Editing a minibinder against a HIT family protein

The binder covers a surface made largely of loops on a HIT family protein from Mollicutes, where hydrophobic side chains lie among polar groups and exposed backbone. The 70-residue minibinder meets this surface with two helices and a C-terminal loop.

Target sequence: MDCIFCKIINNEIPSYKVYENDSVYSFLDIQPASEGHCVVIPKKHFKNFSECDDKYLQEIAIAKKQIVKILKDKLDPKGFNYLSNQEAIAGQSVFHYHEHIIPKYKENEGFNLSANRVEMKDVQSVYESLK

Starting binder: QKLSAKDRKRLRRFLRRFLRFFRRVRRFLREKGASSEKSEEILKLVYRKFAYQLRRFLESKDHNFFALLF

The predicted pose of the binder on its target:
């Protein structure tokens, strides 16, 4: 109940809706990284990706394809990034599972990927640890 | 905290967009006929999320943190 995304779903807080069905709600981010940057959420409250029921994960994946079609048709982006942050250390600030769809129009504009690589085990060693 | 000119511009944009959103929420609640108590509750929630994200922005070394609201 103290979730801003739940309040958006319940029409207690306004949004710029992009897409909606029985399981999924999507709206424009008010701090967009690029034009058409939107957020896709399940209509049931789950804290993050790991806690989200499989049914809703499937519905989210399907809805993202529909939303991308809308964005391609209306805004003509040249590509997309998809992102979901889990836990505050990874950038999660609203603890209702959400997927970002971030349109890309030009290299080095909007959302840019980078990594600050640090000391790490070699790939083979990591692989062995996962067994 | 010392902010670069680029980071100050980003901060001003962030604050401007939040203020616009906050005013829109307030107007929306008034138009729906929400009680003063309910409106205050929702606006406080919105403000707390903004305050949290502002702190994360100011504490970030990169200030390129794109998910400031969401």
């Amino acid at each position: 109940m103290d979730c801003i995304f739940c309040k958006i779903i319940n029409n207690e807080i306004p949004s710029y809706k992009v897409y909606e069905n029985d399981s999924v709600y999507s709206f424009l981010d008010i701090q967009p990284a690029s034009e058409g940057h939107c957020v896709v959420i399940p209509k049931k409250h789950f804290k993050n990706f790991s806690e989200c029921d499989d049914k809703y994960l499937q519905e989210i994946a399907i809805a993202k394809k529909q939303i991308v079609k809308i964005l391609k048709d209306k805004l003509d982006p040249k590509g997309f990034n998809y992102l979901s942050n889990q836990e505050a250390i990874a950038g999660q600030s609203v603890f209702h599972y959400h997927e970002h769809i971030i349109p890309k129009y030009k290299e080095n504009e909007g959302f840019n990927l980078s990594a600050n690589r640090v000391e790490m085990k070699d790939v083979q060693s990591v692989y062995e640890s996962l067994k | 905290q010392k902010l670069s000119a680029k980071d100050r511009k980003r901060l001003r944009r962030f604050l401007r967009r939040f203020l616009r959103f906050f005013r829109r929420v307030r107007r929306f609640l008034r138009e729906k006929g929400a009680s003063s108590e309910k409106s205050e509750e929702i606006l406080k929630l919105v403000y707390r999320k903004f305050a949290y994200q502002l702190r994360r922005f100011l504490e970030s070394k990169d200030h390129n943190f794109f998910a400031l609201l969401f």

All structures and binding outcomes here are computed predictions, not laboratory measurements.

The binder's first helix runs along target Asn11 to Tyr16 and Ile30 to Pro32. Its second helix faces target Asp2, Ile4, Lys7 and Ser93, and its loop reaches target Ile30, Ser93 and His98. Every edit is to the binder, and each mutant is built from and compared with the baseline, the best design so far.

Does F28H enhance binding? Binder Phe28, in the first helix, rests against target Asn11, Glu12, Ile13 and Pro14.

Prediction: Yes, it enhances binding, and F28H enters the baseline. Histidine stays against target Ile13 and Pro14 and adds a hydrogen bond to the Asn11 backbone. A ring that can also bond may suit this exposed loop, although binder Phe70 loses its backbone bond to target His98.

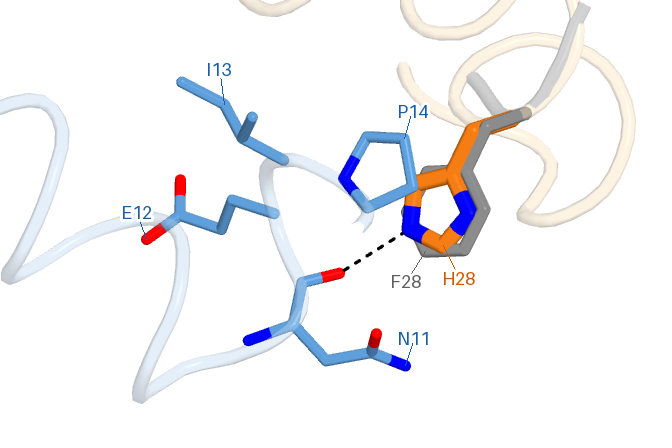
F28H, with the old side chain gray, the new one orange and target Asn11 to Pro14 blue. Only one of the repeated predictions is pictured each time, with dashes for its possible hydrogen bonds; the description keeps to bonds found in a majority of the models.

How does F14Y+H28F+L69F compare with the baseline? Binder Phe14, in the first helix, and Leu69, in the loop, touch target Gln31, while binder His28 bonds to target Asn11.

Prediction: It probably underperforms. The new loop phenylalanine reaches target Ile30, but the tyrosine only grazes Gln31 and the Asn11 bond disappears. Either loss could contribute.

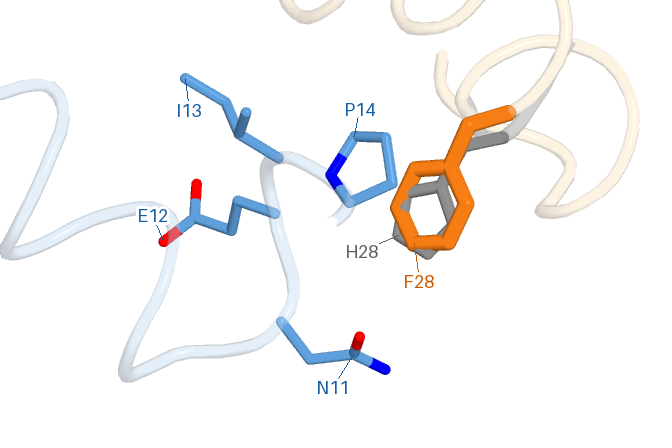
H28F beside target Asn11 to Pro14.

Is L45M a gain or a loss for binding? Binder Leu45, in the second helix, lies against target Asp2, Ile4 and Lys7.

Prediction: Seemingly neither. Methionine covers the same residues, suggesting that one medium-sized hydrophobic chain serves as well as another.

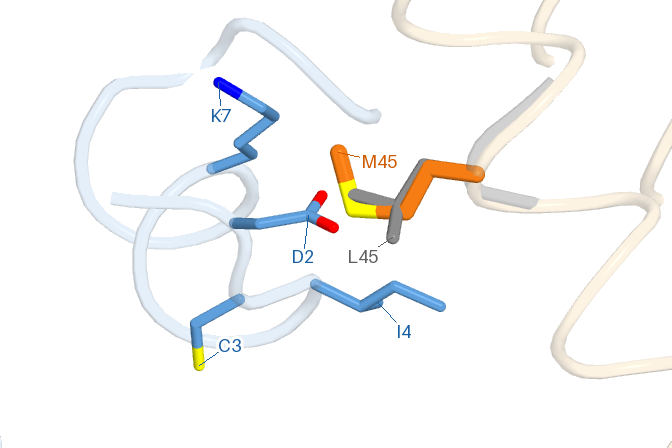
L45M beside target Asp2, Ile4 and Lys7.

What would you expect from H28Y+I42H+F66I? Binder His28 bonds to target Asn11, second-helix Ile42 touches target Lys7 and Ile13, and binder loop residue Phe66 meets target Phe111.

Prediction: Expect much weaker binding. The binder cannot be placed reliably, so its new contacts are unknown. A polar ring against target Ile13 might be costly, but no edit can be singled out.

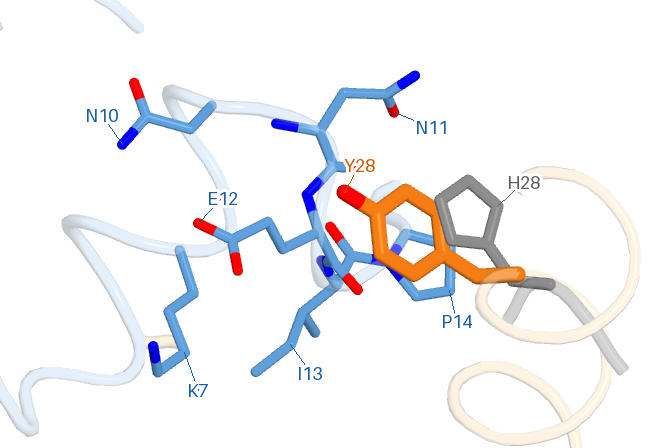
H28Y laid onto the baseline pose, near target Asn11 to Pro14.

Does K38R enhance binding? Binder Lys38, in the second helix, forms a salt bridge with target Glu12 close to the positive target Lys7.

Prediction: No, binding is essentially unaltered. Arginine keeps the charge, and presumably with it both the attraction and the repulsion.

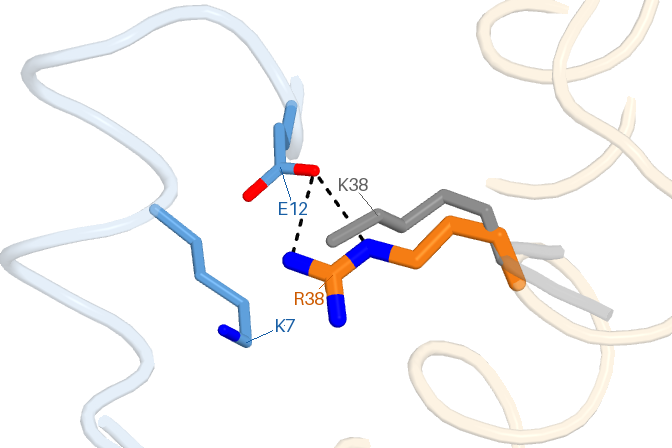
K38R beside target Lys7 and Glu12.

How does F14S+H28Y+L45Y fare against the baseline? Binder Phe14 and His28 bond to target Gln31 and Asn11 respectively, and binder Leu45 covers target Asp2, Ile4 and Lys7.

Prediction: It probably falls far short. No dependable bound arrangement emerges to explain why. H28Y also appeared in the previous large loss, which casts suspicion on it without isolating it.

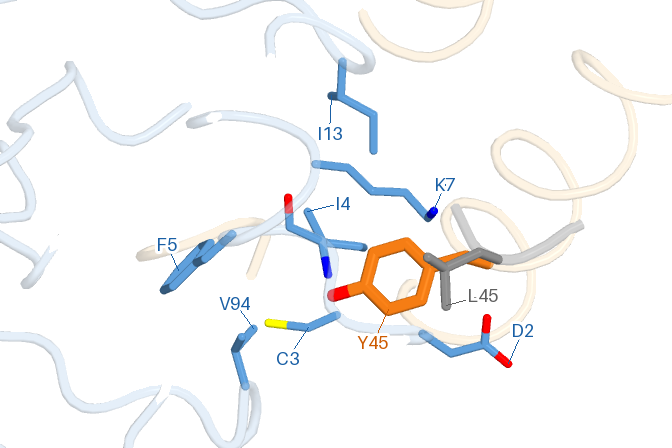
L45Y laid onto the baseline pose, near target Asp2, Ile4 and Lys7.

Would you call Y52D a gain or a loss? Binder Tyr52, in the second helix, leans on target Ser93.

Prediction: Seemingly a wash. Aspartate makes no lasting contact, and target Ser93 trades a hydrogen bond with binder Gln53 for one with the backbone of binder Leu69. The ring appears dispensable.

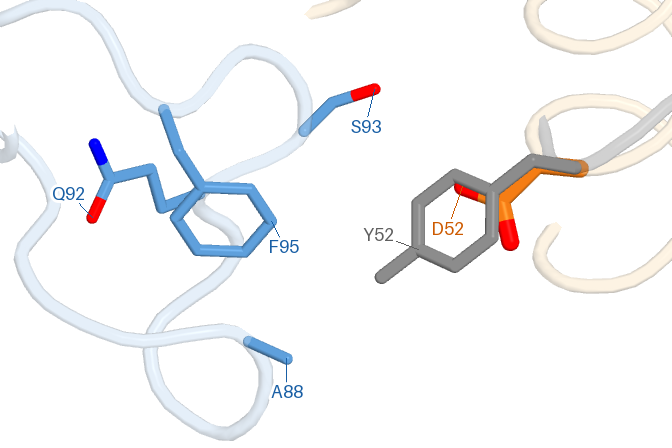
Y52D near target Gln92 and Ser93.

What should happen with F14T+R17N+F70W? On the binder's first helix, Phe14 touches target Gln31 and Arg17 touches target Gln31 and Pro32. The binder's last residue, Phe70, meets target Ile30.

Prediction: Expect roughly unchanged binding. Threonine bonds to target Gln31, and tryptophan settles against target Phe5, Ile30 and Val94, its backbone bonding to Ser93 and His98. Asparagine makes little contact, so gains and losses may cancel.

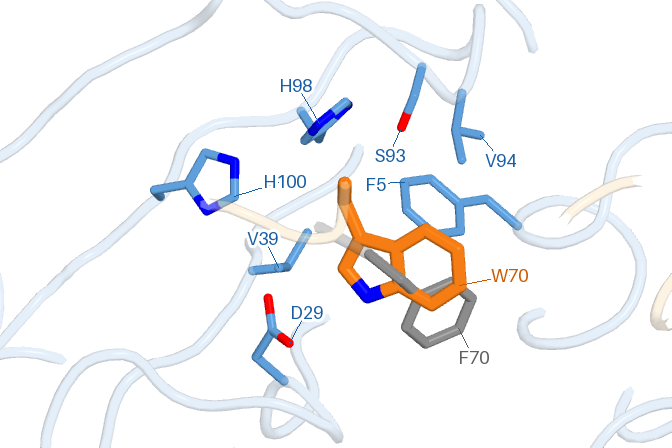
F70W among target Phe5, Ser93, Val94 and His98.

Does F21Y+R24G+K49S enhance binding? On the first helix, Phe21 covers target Ile13 and Ile30, and Arg24 bonds to target Tyr16. Second-helix Lys49 touches target Ile4 and Val94 and bonds to the Ser93 backbone.

Prediction: No, it reduces binding. Tyrosine keeps target Ile30 but loses Ile13, while glycine and serine hardly reach the target. Shortening two long side chains plausibly costs both buried surface and hydrogen bonds, though the tyrosine may share the blame.

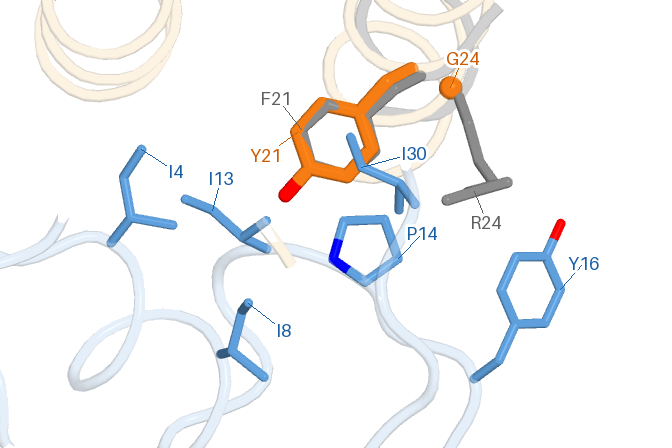
F21Y+R24G near target Ile13, Pro14, Tyr16 and Ile30.

How does H28F+S36A+K49Q compare with the baseline? Binder His28 and Lys49 bond to the target backbone at Asn11 and Ser93, while second-helix Ser36 has no regular partner.

Prediction: It probably matches the baseline. The Asn11 bond goes, alanine stays clear of the target, and glutamine keeps the Ser93 bond. New links from binder Arg48 and Arg56 to target Asp2 and Gln92 may offset the missing histidine.

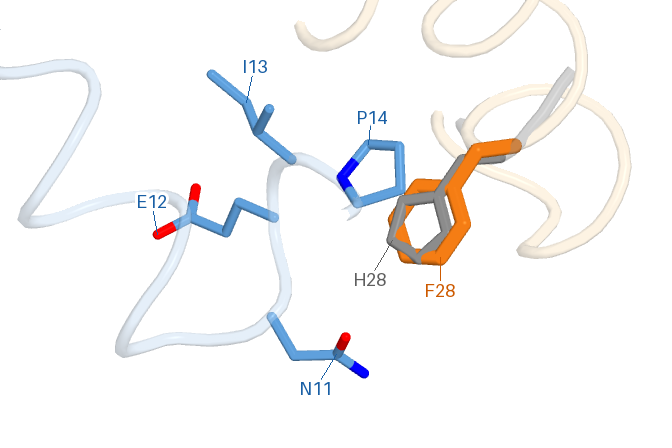
H28F against target Asn11 to Pro14.

Is F18M+V25K+L68W a gain or a loss? On the first helix, Phe18 brushes target Gln31 and Val25 rests on target Pro14. The backbone of binder loop residue Leu68 bonds to target Ser93.

Prediction: Seemingly a large loss. The binder's position is too uncertain to read contacts. A charge against the target's proline or extra bulk in the binder's loop could be responsible.

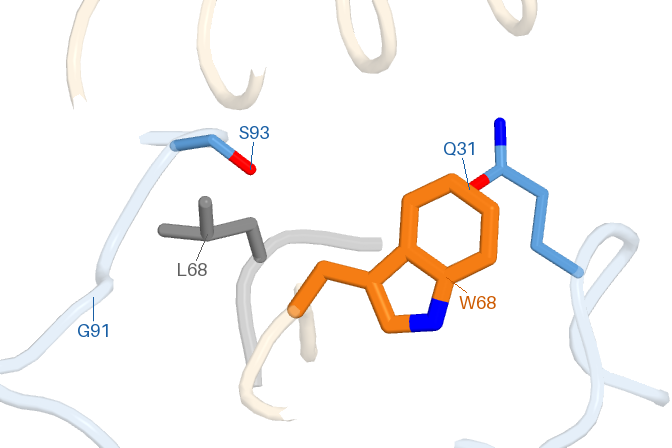
L68W near target Gln31, Gly91 and Ser93.

What would you expect from K32L+E41D+L68F? First-helix Lys32 grazes target Asn11, second-helix Glu41 sits near the similarly charged target Asp2, and binder Leu68 bonds through its backbone to target Ser93.

Prediction: Expect far weaker binding. No trustworthy complex results, and the modest contacts of the old residues do not explain so large a drop.

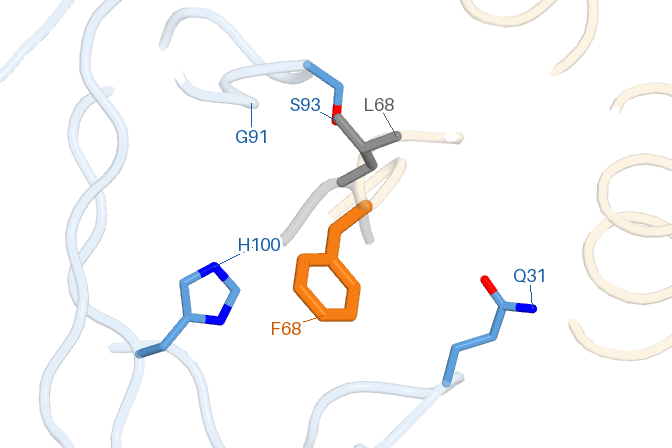
L68F near target Gln31, Ser93 and His100.

Does L45Q enhance binding? Binder Leu45 contacts both the hydrophobic target Ile4 and the charged target Asp2 and Lys7.

Prediction: No, binding stays about the same. Glutamine preserves those contacts and hydrogen bonds to both charged residues. The new bonds may merely repay the cost of taking polar groups out of water.

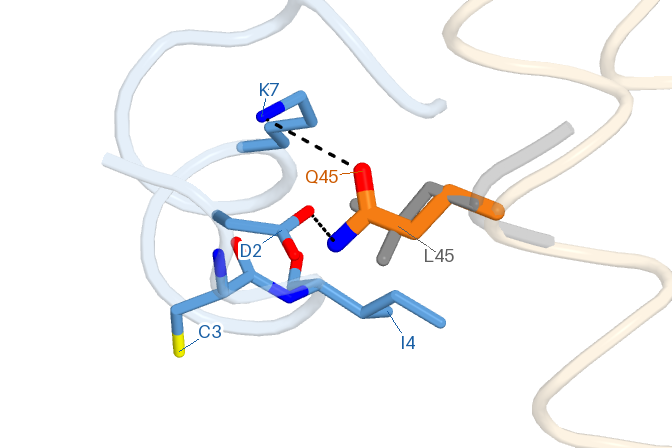
L45Q beside target Asp2, Ile4 and Lys7.

How does K49Q+L69F+F70N fare against the baseline? Binder Lys49 contacts target Ile4, Ser93 and Val94, while binder Leu69 and Phe70 touch target Gln31 and Ile30 respectively.

Prediction: It probably outperforms the baseline, and all three edits are carried forward. Binder Phe69 nestles among target Ile4, Phe5, Ile30 and Val94, binder Asn70 pairs backbone to backbone with target Ser93 and Val94, and glutamine bonds to Ser93. Binder Arg48 also gains a salt bridge to target Asp2. Removing the terminal ring may free the hydrophobic patch for its neighbor, which would fit L69F appearing in a losing mutant that retained Phe70.

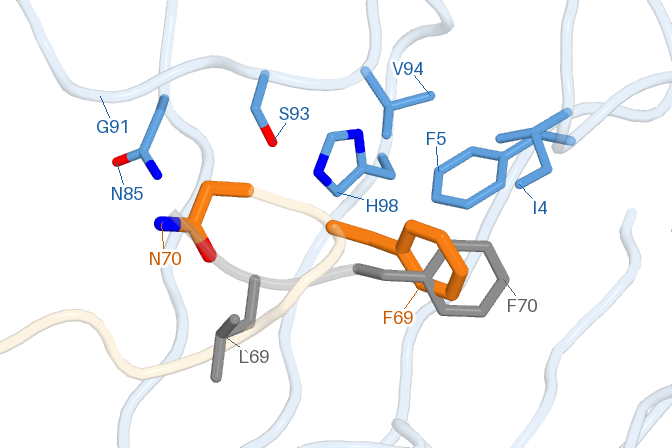
L69F+F70N among target Ile4, Phe5, Ser93 and Val94.

Would you judge V25T+E31R+L68M a gain or a loss? Binder Val25 touches target Ile13 and Pro14, first-helix Glu31 has no consistent contact, and binder Leu68 still bonds to target Ser93.

Prediction: Seemingly neither. Threonine keeps valine's contacts and arginine finds no partner. Methionine lies against target Ile30 and Gln31 with a backbone bond to Asp29, but bonds lost by binder Phe14 and Gln49 may balance this.

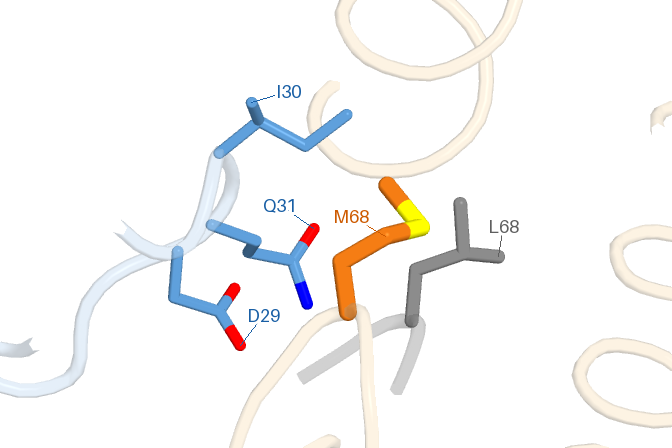
L68M beside target Asp29, Ile30 and Gln31.

What should happen with F14L+F21E+L29R? Binder Phe14 contacts target Gln31, binder Phe21 covers target Ile13 and Ile30, and first-helix Leu29 skims target Glu12.

Prediction: Expect much weaker binding. Arginine bonds to the target Glu12 backbone, but leucine scarcely reaches Gln31 and glutamate loses Ile13. A negative charge on a hydrophobic patch is a likely cause, though it is not tested alone.

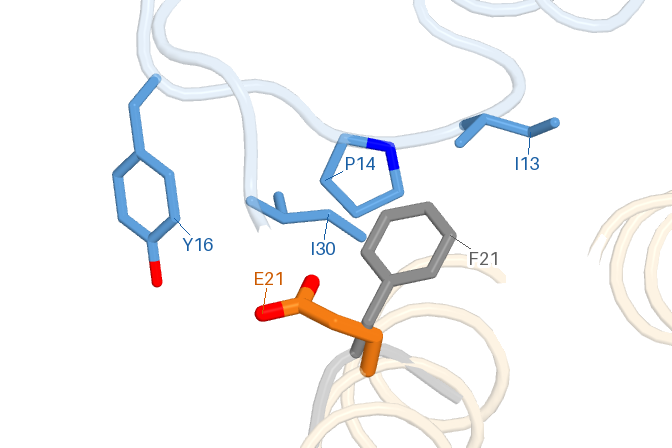
F21E near target Ile13 and Ile30.

Does R17N+F66A+N70L enhance binding? Binder Arg17 touches target Gln31, binder Phe66 currently has no stable contact, and binder Asn70 pairs with the backbone of target Ser93 and Val94.

Prediction: No, binding is essentially unaltered. The new asparagine bonds to target Gln31, and alanine makes no regular contact. Leucine gives up the pairing to touch target Phe5 and Ile30 and bond through its backbone to His98, apparently an even exchange.

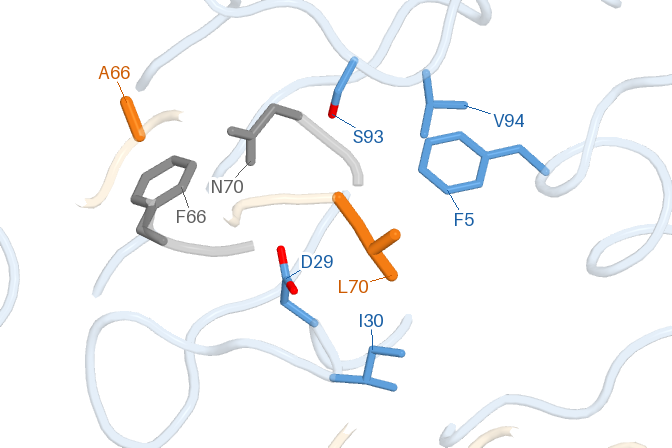
N70L+F66A, with the old binder laid onto the new pose, near target Phe5, Ile30 and Ser93.

How does R17N+N64Q+L68F compare with the baseline? Binder Arg17 leans on target Gln31. In the binder's loop, Asn64 has no regular partner and Leu68 bonds to target Ser93.

Prediction: It probably outperforms the baseline, and all three edits are kept. Binder Asn17 bonds to target Gln31 and the Ile30 backbone, while the glutamine stays free. Binder Phe68 covers target Ile30 and makes a backbone bond to Asp29. A closer fit around this target loop may explain the gain. L68F earlier belonged to a large loss, so its companions or the remodelled binder loop probably matter.

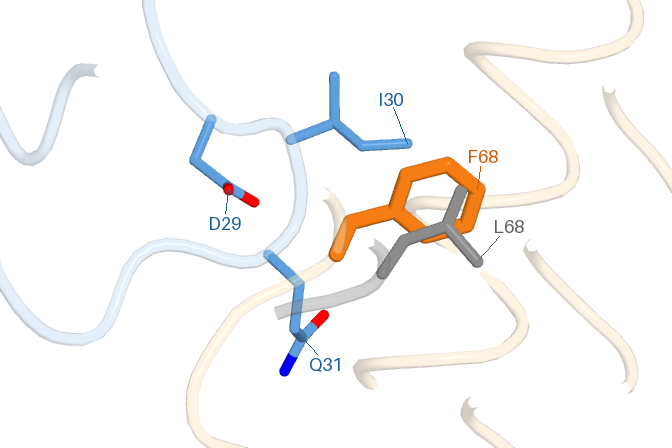
L68F beside target Asp29, Ile30 and Gln31.

Is V25T a gain or a loss? Binder Val25 rests on target Pro14.

Prediction: Seemingly a wash. Threonine touches target Ile13 and Pro14, and binder His28 adds contacts with target Asn11 and Glu12. Threonine's valine-like shape probably makes the two interchangeable here.

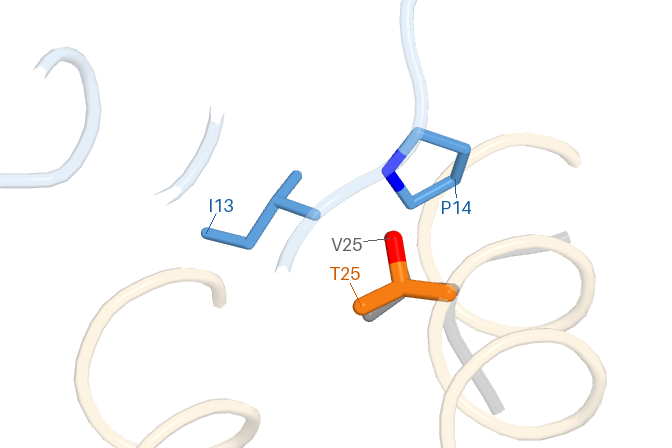
V25T beside target Ile13 and Pro14.

The best design overall carries R17N+F28H+K49Q+N64Q+L68F+L69F+F70N. It is predicted to bind far better than the starting binder, with a confidently modelled interface.

Final binder: QKLSAKDRKRLRRFLRNFLRFFRRVRRHLREKGASSEKSEEILKLVYRQFAYQLRRFLESKDHQFFAFFN

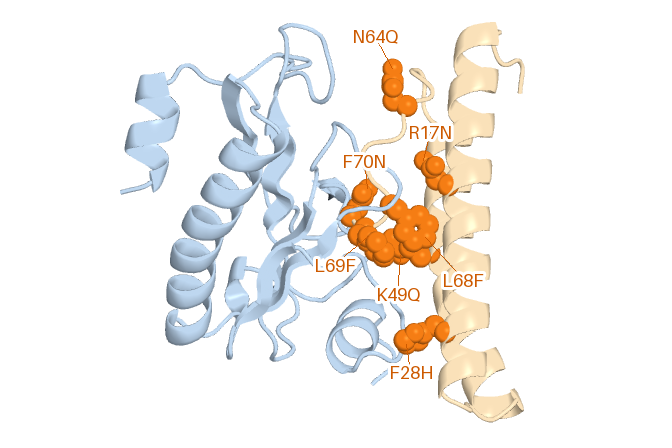
The final complex, with the target pale blue, the binder pale orange and the changed side chains as orange spheres.

On the binder's first helix, the predictions favor a hydrophobic ring at 21 over target Ile13 and Ile30, a small branched residue at 25 against target Pro14, and hydrogen-bonding side chains around them: asparagine at 17, arginine at 24 and histidine at 28. Only the histidine shows a benefit as a single edit. The second helix looks more tolerant, accepting arginine at 38, methionine or glutamine at 45 and aspartate at 52.

In the binder's loop, the predictions favor phenylalanines at 68 and 69, covering target Ile30 and the patch formed by Phe5, Ile8 and Phe27. These go with asparagine at 70 and second-helix glutamine at 49, both bonding to target Ser93. Binder Phe66 ends up against target His37, Leu83, His100, Ile102 and Phe111, although an earlier mutant tolerated its removal.

The predictions discourage charge at binder positions 21 and 25, tyrosine at 28, histidine at 42, and shortening 24 and 49 together. Each of these warnings comes from mutants with several edits and is therefore tentative.